# Mutating a minibinder against the cleavage factor Im 25 kDa subunit

The target is the pre-mRNA cleavage factor Im 25 kDa subunit from seed plants.

Target sequence: MKEGMRTSVEGILLVQEHNHPHILLLQIGNTFCKLPGGRLKPGENEIEGLKRKLSSKLAANSPSFQPNWQIGECVATWWRPNFETVMYPYCPPHIAKPKECKKLFVVHLSEREYFAVPKNLKLLAVPLFELYDNVQRYGPVISTIPQQLSRFQFNMVTS

Starting binder: RWILERADGDSLWVVASDDDDEYVYVYLDRRAARGEPPSDEEVIEDVARALGISPSEIEDRPLNQ

The two are predicted to dock like this:
């Protein structure tokens, strides 16, 4: 077991489908969907670690499918304060050493992208409106992505 | 043998081979989101180039058929 807090990084890959933005999720079996990403190695840079995990999940370490990942802004950070499954969008007060920190980054895609996905996973394009108020299916982290993106874009629009 | 299928939606294609033991390949082309969808021929050529194979090795399964 590592002595410090575990840090995970995940990518929000936006895809425009006609009239609605979608994000790419990986479905494991017929059960839970998750963002592509994973845990950082000890001391690993967040951006390089995210590129590594995206390549592992979506490029299969294949020379033919090595996208040039363009990592954008961190739009959300979540903390797990103890051994519970619940994550919070802030580090709870008086918790000196939370067990996990998860950071979500926007990933900019080229006009044309190629992915290699392990056969035991399924790559889904899920519309943002399906995530709203759907904690039961997507959990609190993924289900709030539309709000996180809206807050960022809202500041730009009102100016 | 390689088979190209359009995924549900406008921008994703799935490419699989009976001989590939670990992966399914997904092609994303966002031109459709701009109202400029690629032709089937363009997609086959782009996918073949990425896979390092001839376009003639890819069988297309049209969504409407």

All structures and outcomes here are computed predictions, untested by experiment.

## 1. A7L/A50R

A7L/A50R comes out about level with the starting binder, which remains the template. Binder loop residue 7, previously without a steady contact, now grazes target L123. In helix 2, A50 touches target F65 and Y114 and hydrogen-bonds through its backbone to S64. Arginine keeps only Y114, which binder V47 now also reaches, so gains and losses may cancel.

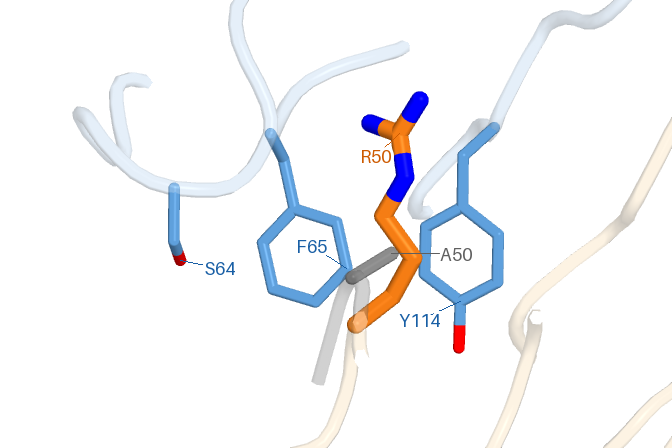
A50R, with the old side chain gray, the new one orange and target S64, F65 and Y114 blue. Here and below, any dashes link polar atoms that lie close in one sampled model; the text goes by what most predictions agree on, which may be fewer bonds.

## 2. S11Q/Y27L/D29P

Computed binding drops sharply with S11Q/Y27L/D29P. In the template, loop residue S11 bonds to target E17, while Y27 and D29 in strand 3 rest on target Y114 and R112. The mutant cannot be placed reliably. Proline may distort the strand's end, though its effect is not isolated.

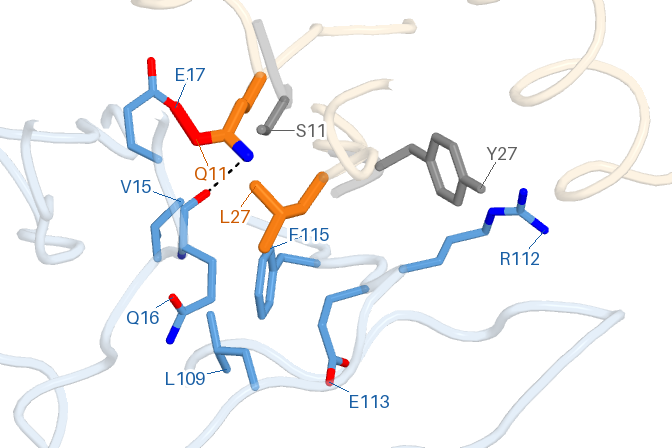
Y27L and S11Q, with target E17, R112, E113 and F115.

## 3. D20E/Y25F/L28H

D20E/Y25F/L28H falls far behind in the prediction. Binder loop residue 20 loses its backbone hydrogen bond to target K119. Along strand 3, residue 25 trades target A116 for F65, Y114 and F115, while residue 28 keeps target V15 and E113 but leaves F115. Histidine may be too polar for this partly hydrophobic site.

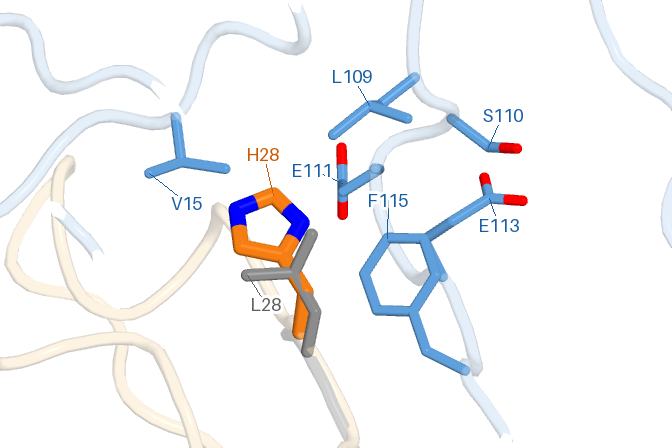
L28H among target V15, L109, E113 and F115.

## 4. V26M/D46W

With V26M/D46W, computed binding goes down. In strand 3, methionine reproduces valine's contacts with target F115 and L123. In helix 2, tryptophan replaces a salt bridge to target R112 with packing against R112 and Y114. That larger change makes D46W the likelier cause.

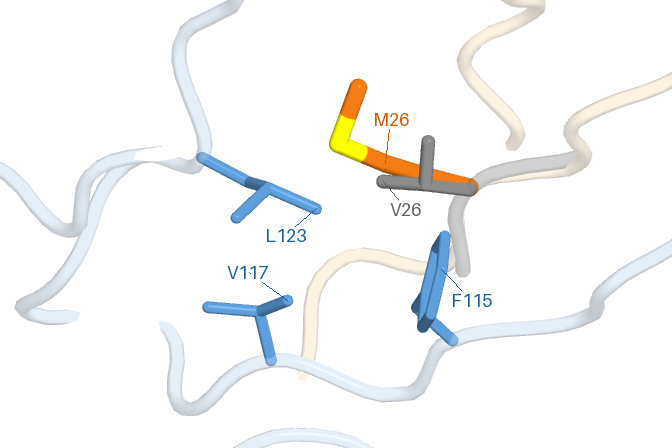
V26M beside target F115, V117 and L123.

## 5. D10L/V26Y

D10L/V26Y leaves the prediction essentially unchanged and is not kept. Binder loop residue 10 now leans on target E17 instead of bonding to it. Y26 preserves valine's contacts, reaches target V117 and hydrogen-bonds to the L123 backbone. The site appears to have room for a ring.

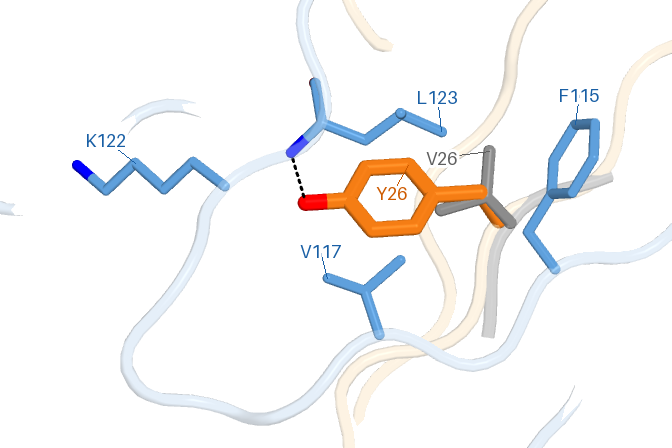
V26Y with target F115, V117 and L123.

## 6. R31N/A50E

R31N/A50E comes out far behind in the prediction. No dependable complex emerges, so the new contacts are unknown. Template R31, in helix 1, touches target E111 and sits near the like charge of R112. A50 lies against target F65 and Y114, an aromatic patch that may accommodate a carboxylate poorly.

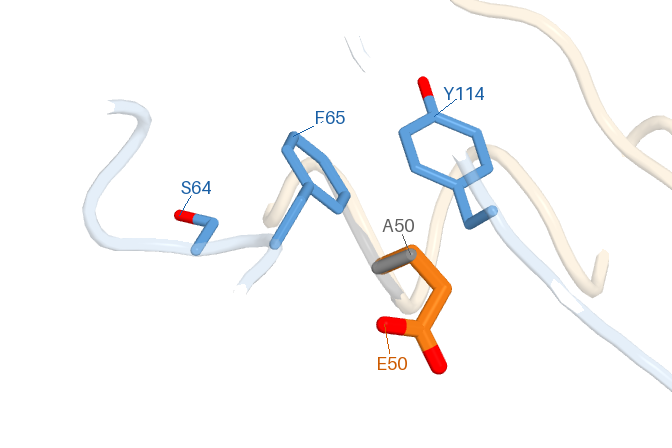
A50E with target S64, F65 and Y114.

## 7. V14R/L28Y/A50R

V14R/L28Y/A50R comes out ahead in the prediction and becomes the template. In strand 2, where valine has no steady contact, the longer R14 hydrogen-bonds to the backbone of target L123. Binder Y28 retains target V15 and the backbone pairing with E113, exchanging F115 for L109. Binder R50 gives up the bond to target S64 but lies on F65 and Y114, rings that can suit arginine's long, flat-ended side chain. A50R brings no gain alongside A7L in design 1, which hints at the other mutations without isolating either.

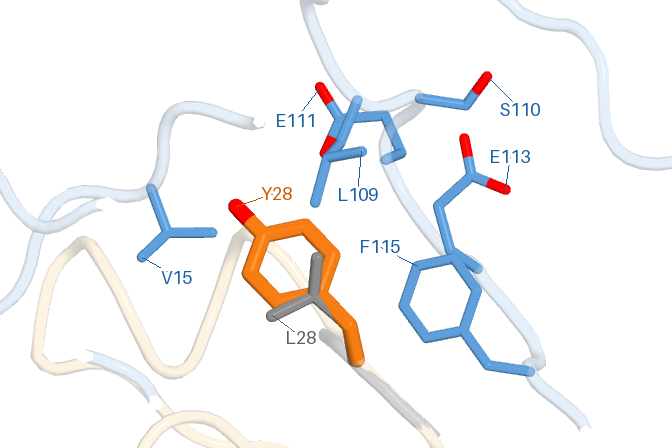
L28Y among target V15, L109, E113 and F115.

## 8. Y27W/L51F

Y27W/L51F lowers computed binding relative to the new template. Binder residue 27 turns from target R112 to F65 and Y114. In helix 2, residue 51 goes from brushing target Y114 to resting on F65. Binder V47 loses target Y114, suggesting that the larger rings crowd an occupied patch.

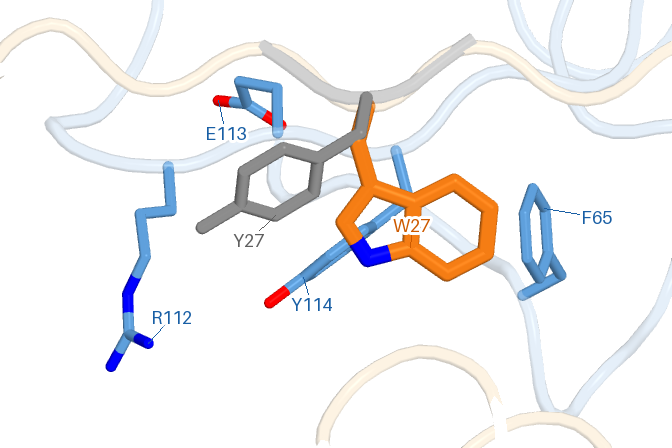
Y27W near target F65, R112 and Y114.

## 9. D21Y/R50Q

The prediction puts D21Y/R50Q far behind. Binder loop residue 21, formerly just skimming target K119, spreads over A60, A116, V117 and P118. Binder Q50 bonds to target S64 but abandons F65 and Y114. The binder shifts, and its E22 loses backbone pairing with target K119 as its D20 takes over. The added tyrosine may compete with binder Y23, which loses target A60 and V117.

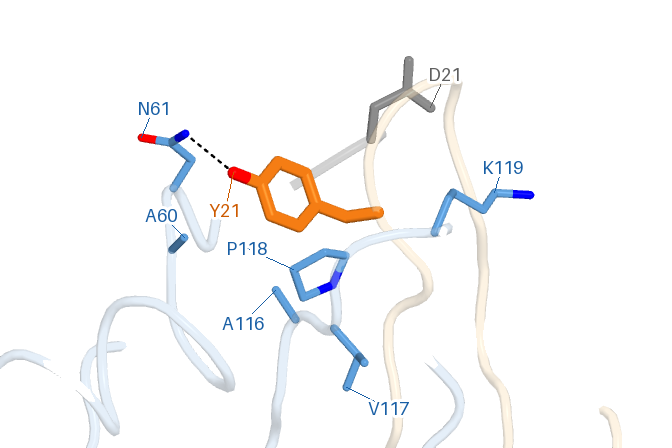
D21Y with target A60, A116, V117 and P118, the old binder overlaid on the new pose.

## 10. Y27I/P37L/R50A

Computed binding falls steeply for Y27I/P37L/R50A. Binder I27 keeps target R112 and adds Y114, while loop residue 37 has no steady contact either way. Binder residues 47 and 50 both lose target Y114. A looser helix 2 may be responsible, although removing proline could also affect the fold.

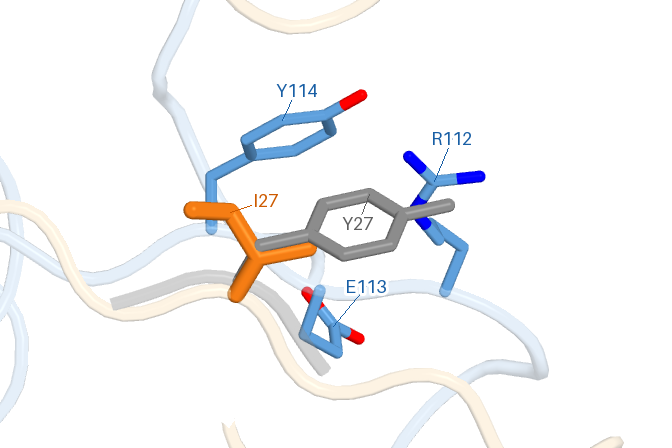
Y27I beside target R112, E113 and Y114.

## 11. D21H/Y25V

D21H/Y25V roughly ties in the prediction, so the template stays. Binder H21 gains a backbone hydrogen bond to target K119, and residue 25 exchanges target Y114 and A116 for F65. Valine favors strands, which may help it stand in for tyrosine.

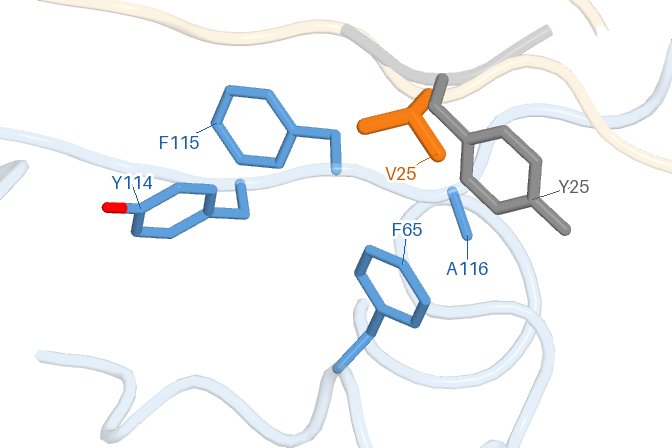
Y25V with target F65, Y114 and A116.

## 12. Y27P/P37L/R50A

Y27P/P37L/R50A trails by a wide margin in the prediction. With no trustworthy placement, the fate of binder contacts from residue 27 to target R112, and from 50 to target F65 and Y114, is unknown. Only the proline at 27 separates this from design 10, which does dock. Lacking an amide hydrogen, it probably disrupts strand 3.

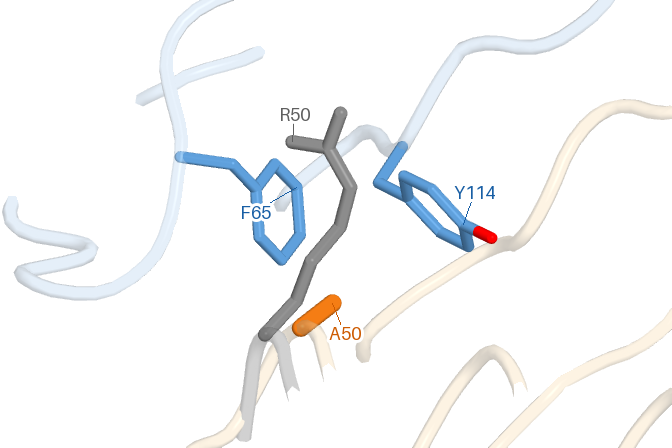
R50A with target F65 and Y114.

## 13. S11K/A33R

S11K/A33R sends computed binding far down. Binder residue 11 loses its hydrogen bond to target E17 and moves to H22. In helix 1, R33 forms a salt bridge with target E17 but loses alanine's backbone pairing with H18. Small residues may fit this target loop better, even at the cost of a charge pair.

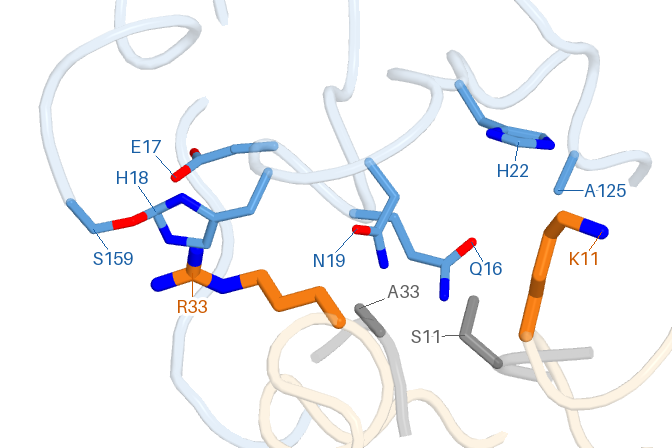
A33R and S11K around target Q16, E17, H18 and H22.

## 14. E22D/D46Q

E22D/D46Q lands far behind in the prediction. Binder loop residue 22 trades backbone pairing with target K119 for contact with V117. Binder Q46 hydrogen-bonds to target Y114 but, being neutral, cannot keep the R112 salt bridge. The pose moves: binder D21 and Y23 now pair with target K119 and V117, suggesting an unfavorable one-residue slip of the strand.

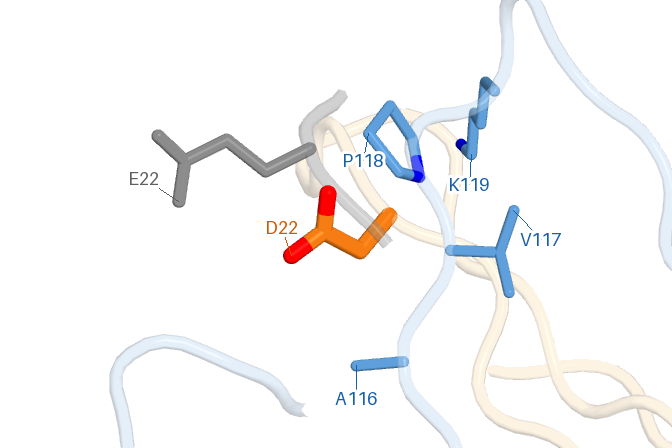
E22D near target V117 and K119, the old binder overlaid on the new pose.

## 15. S11Q/D20Y/R50I

A large loss in computed binding follows S11Q/D20Y/R50I. Binder Q11 touches target E17 without serine's hydrogen bond. Binder Y20 still bonds to target K119, and I50 still covers target F65 and Y114, adding a backbone bond to S62. Yet the binder shifts, its D21 again replacing E22 opposite target K119. The contacts do not reveal which mutation drives this.

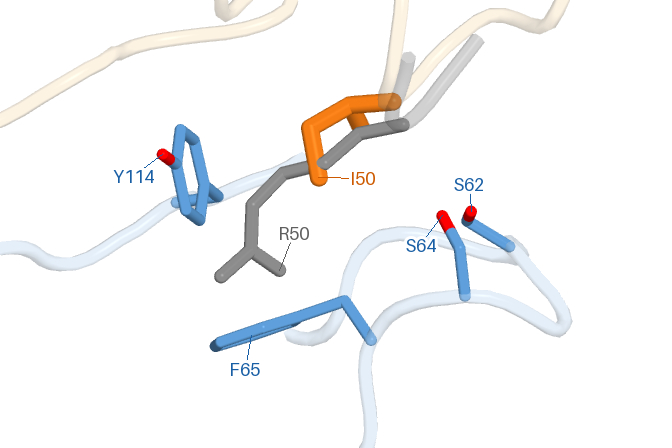
R50I with target S62, S64, F65 and Y114.

## 16. A7L/V47M

Computed binding goes up with A7L/V47M, and both mutations are kept. In helix 2, valine reaches only target Y114, whereas the longer, flexible methionine spans F65 too. Binder R50 gains a hydrogen bond to the target S64 backbone, while binder R14 loses its bond to target L123. Binder L7 again merely grazes L123, so V47M is the more plausible contributor, though it is not tested alone.

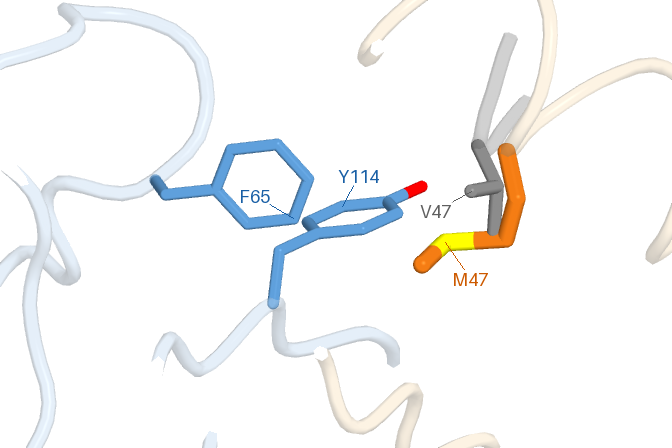
V47M against target F65 and Y114.

## What the predictions favor

Design 16 is the best overall. Carrying A7L/V14R/L28Y/V47M/A50R, it is predicted to bind far better than the start, with a confidently modelled interface.

Final binder: RWILERLDGDSLWRVASDDDDEYVYVYYDRRAARGEPPSDEEVIEDMARRLGISPSEIEDRPLNQ

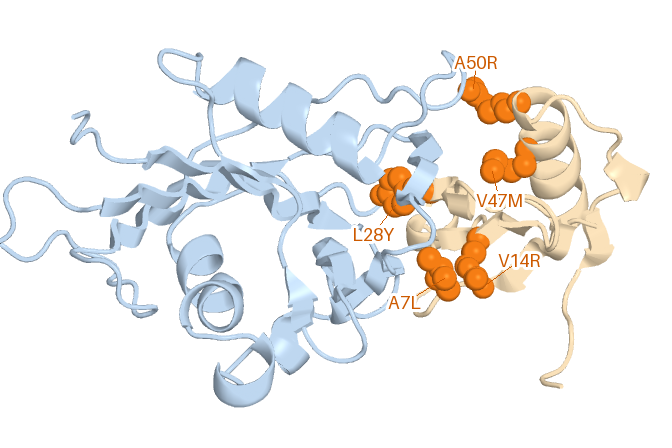
The final complex, target pale blue and binder pale orange, with side chains changed from the start as orange spheres.

The predictions favor a binder that pairs with the target's strand. Binder residues 22, 24, 26, 28 and 30 bond backbone to backbone with target K119, V117, F115, E113 and E111. Hydrophobic and aromatic side chains line this seam: binder Y23 over target A116 to P118, Y27 on target R112 and Y114, and Y28 against target V15 and L109. Binder positions 25 and 26 each appear to accept valine or tyrosine.

Target F65 and Y114 are best covered by long, flexible side chains from helix 2, here M47, R50 and L51. Near target Q16 and E17, the favored binder residues are small, S11 and A33, while binder R34 supplies a positive charge for target E111. Both designs that replace binder D46 fall behind, although in the best design it bonds to target Y114 instead of forming the R112 salt bridge.

The warnings come from combined mutations and remain inferences. The predictions disfavor proline in strand 3, larger rings at binder 27 and 51 together, long side chains at 11, an acid at 50, and changes around 20 to 22 that accompany a slip in strand pairing.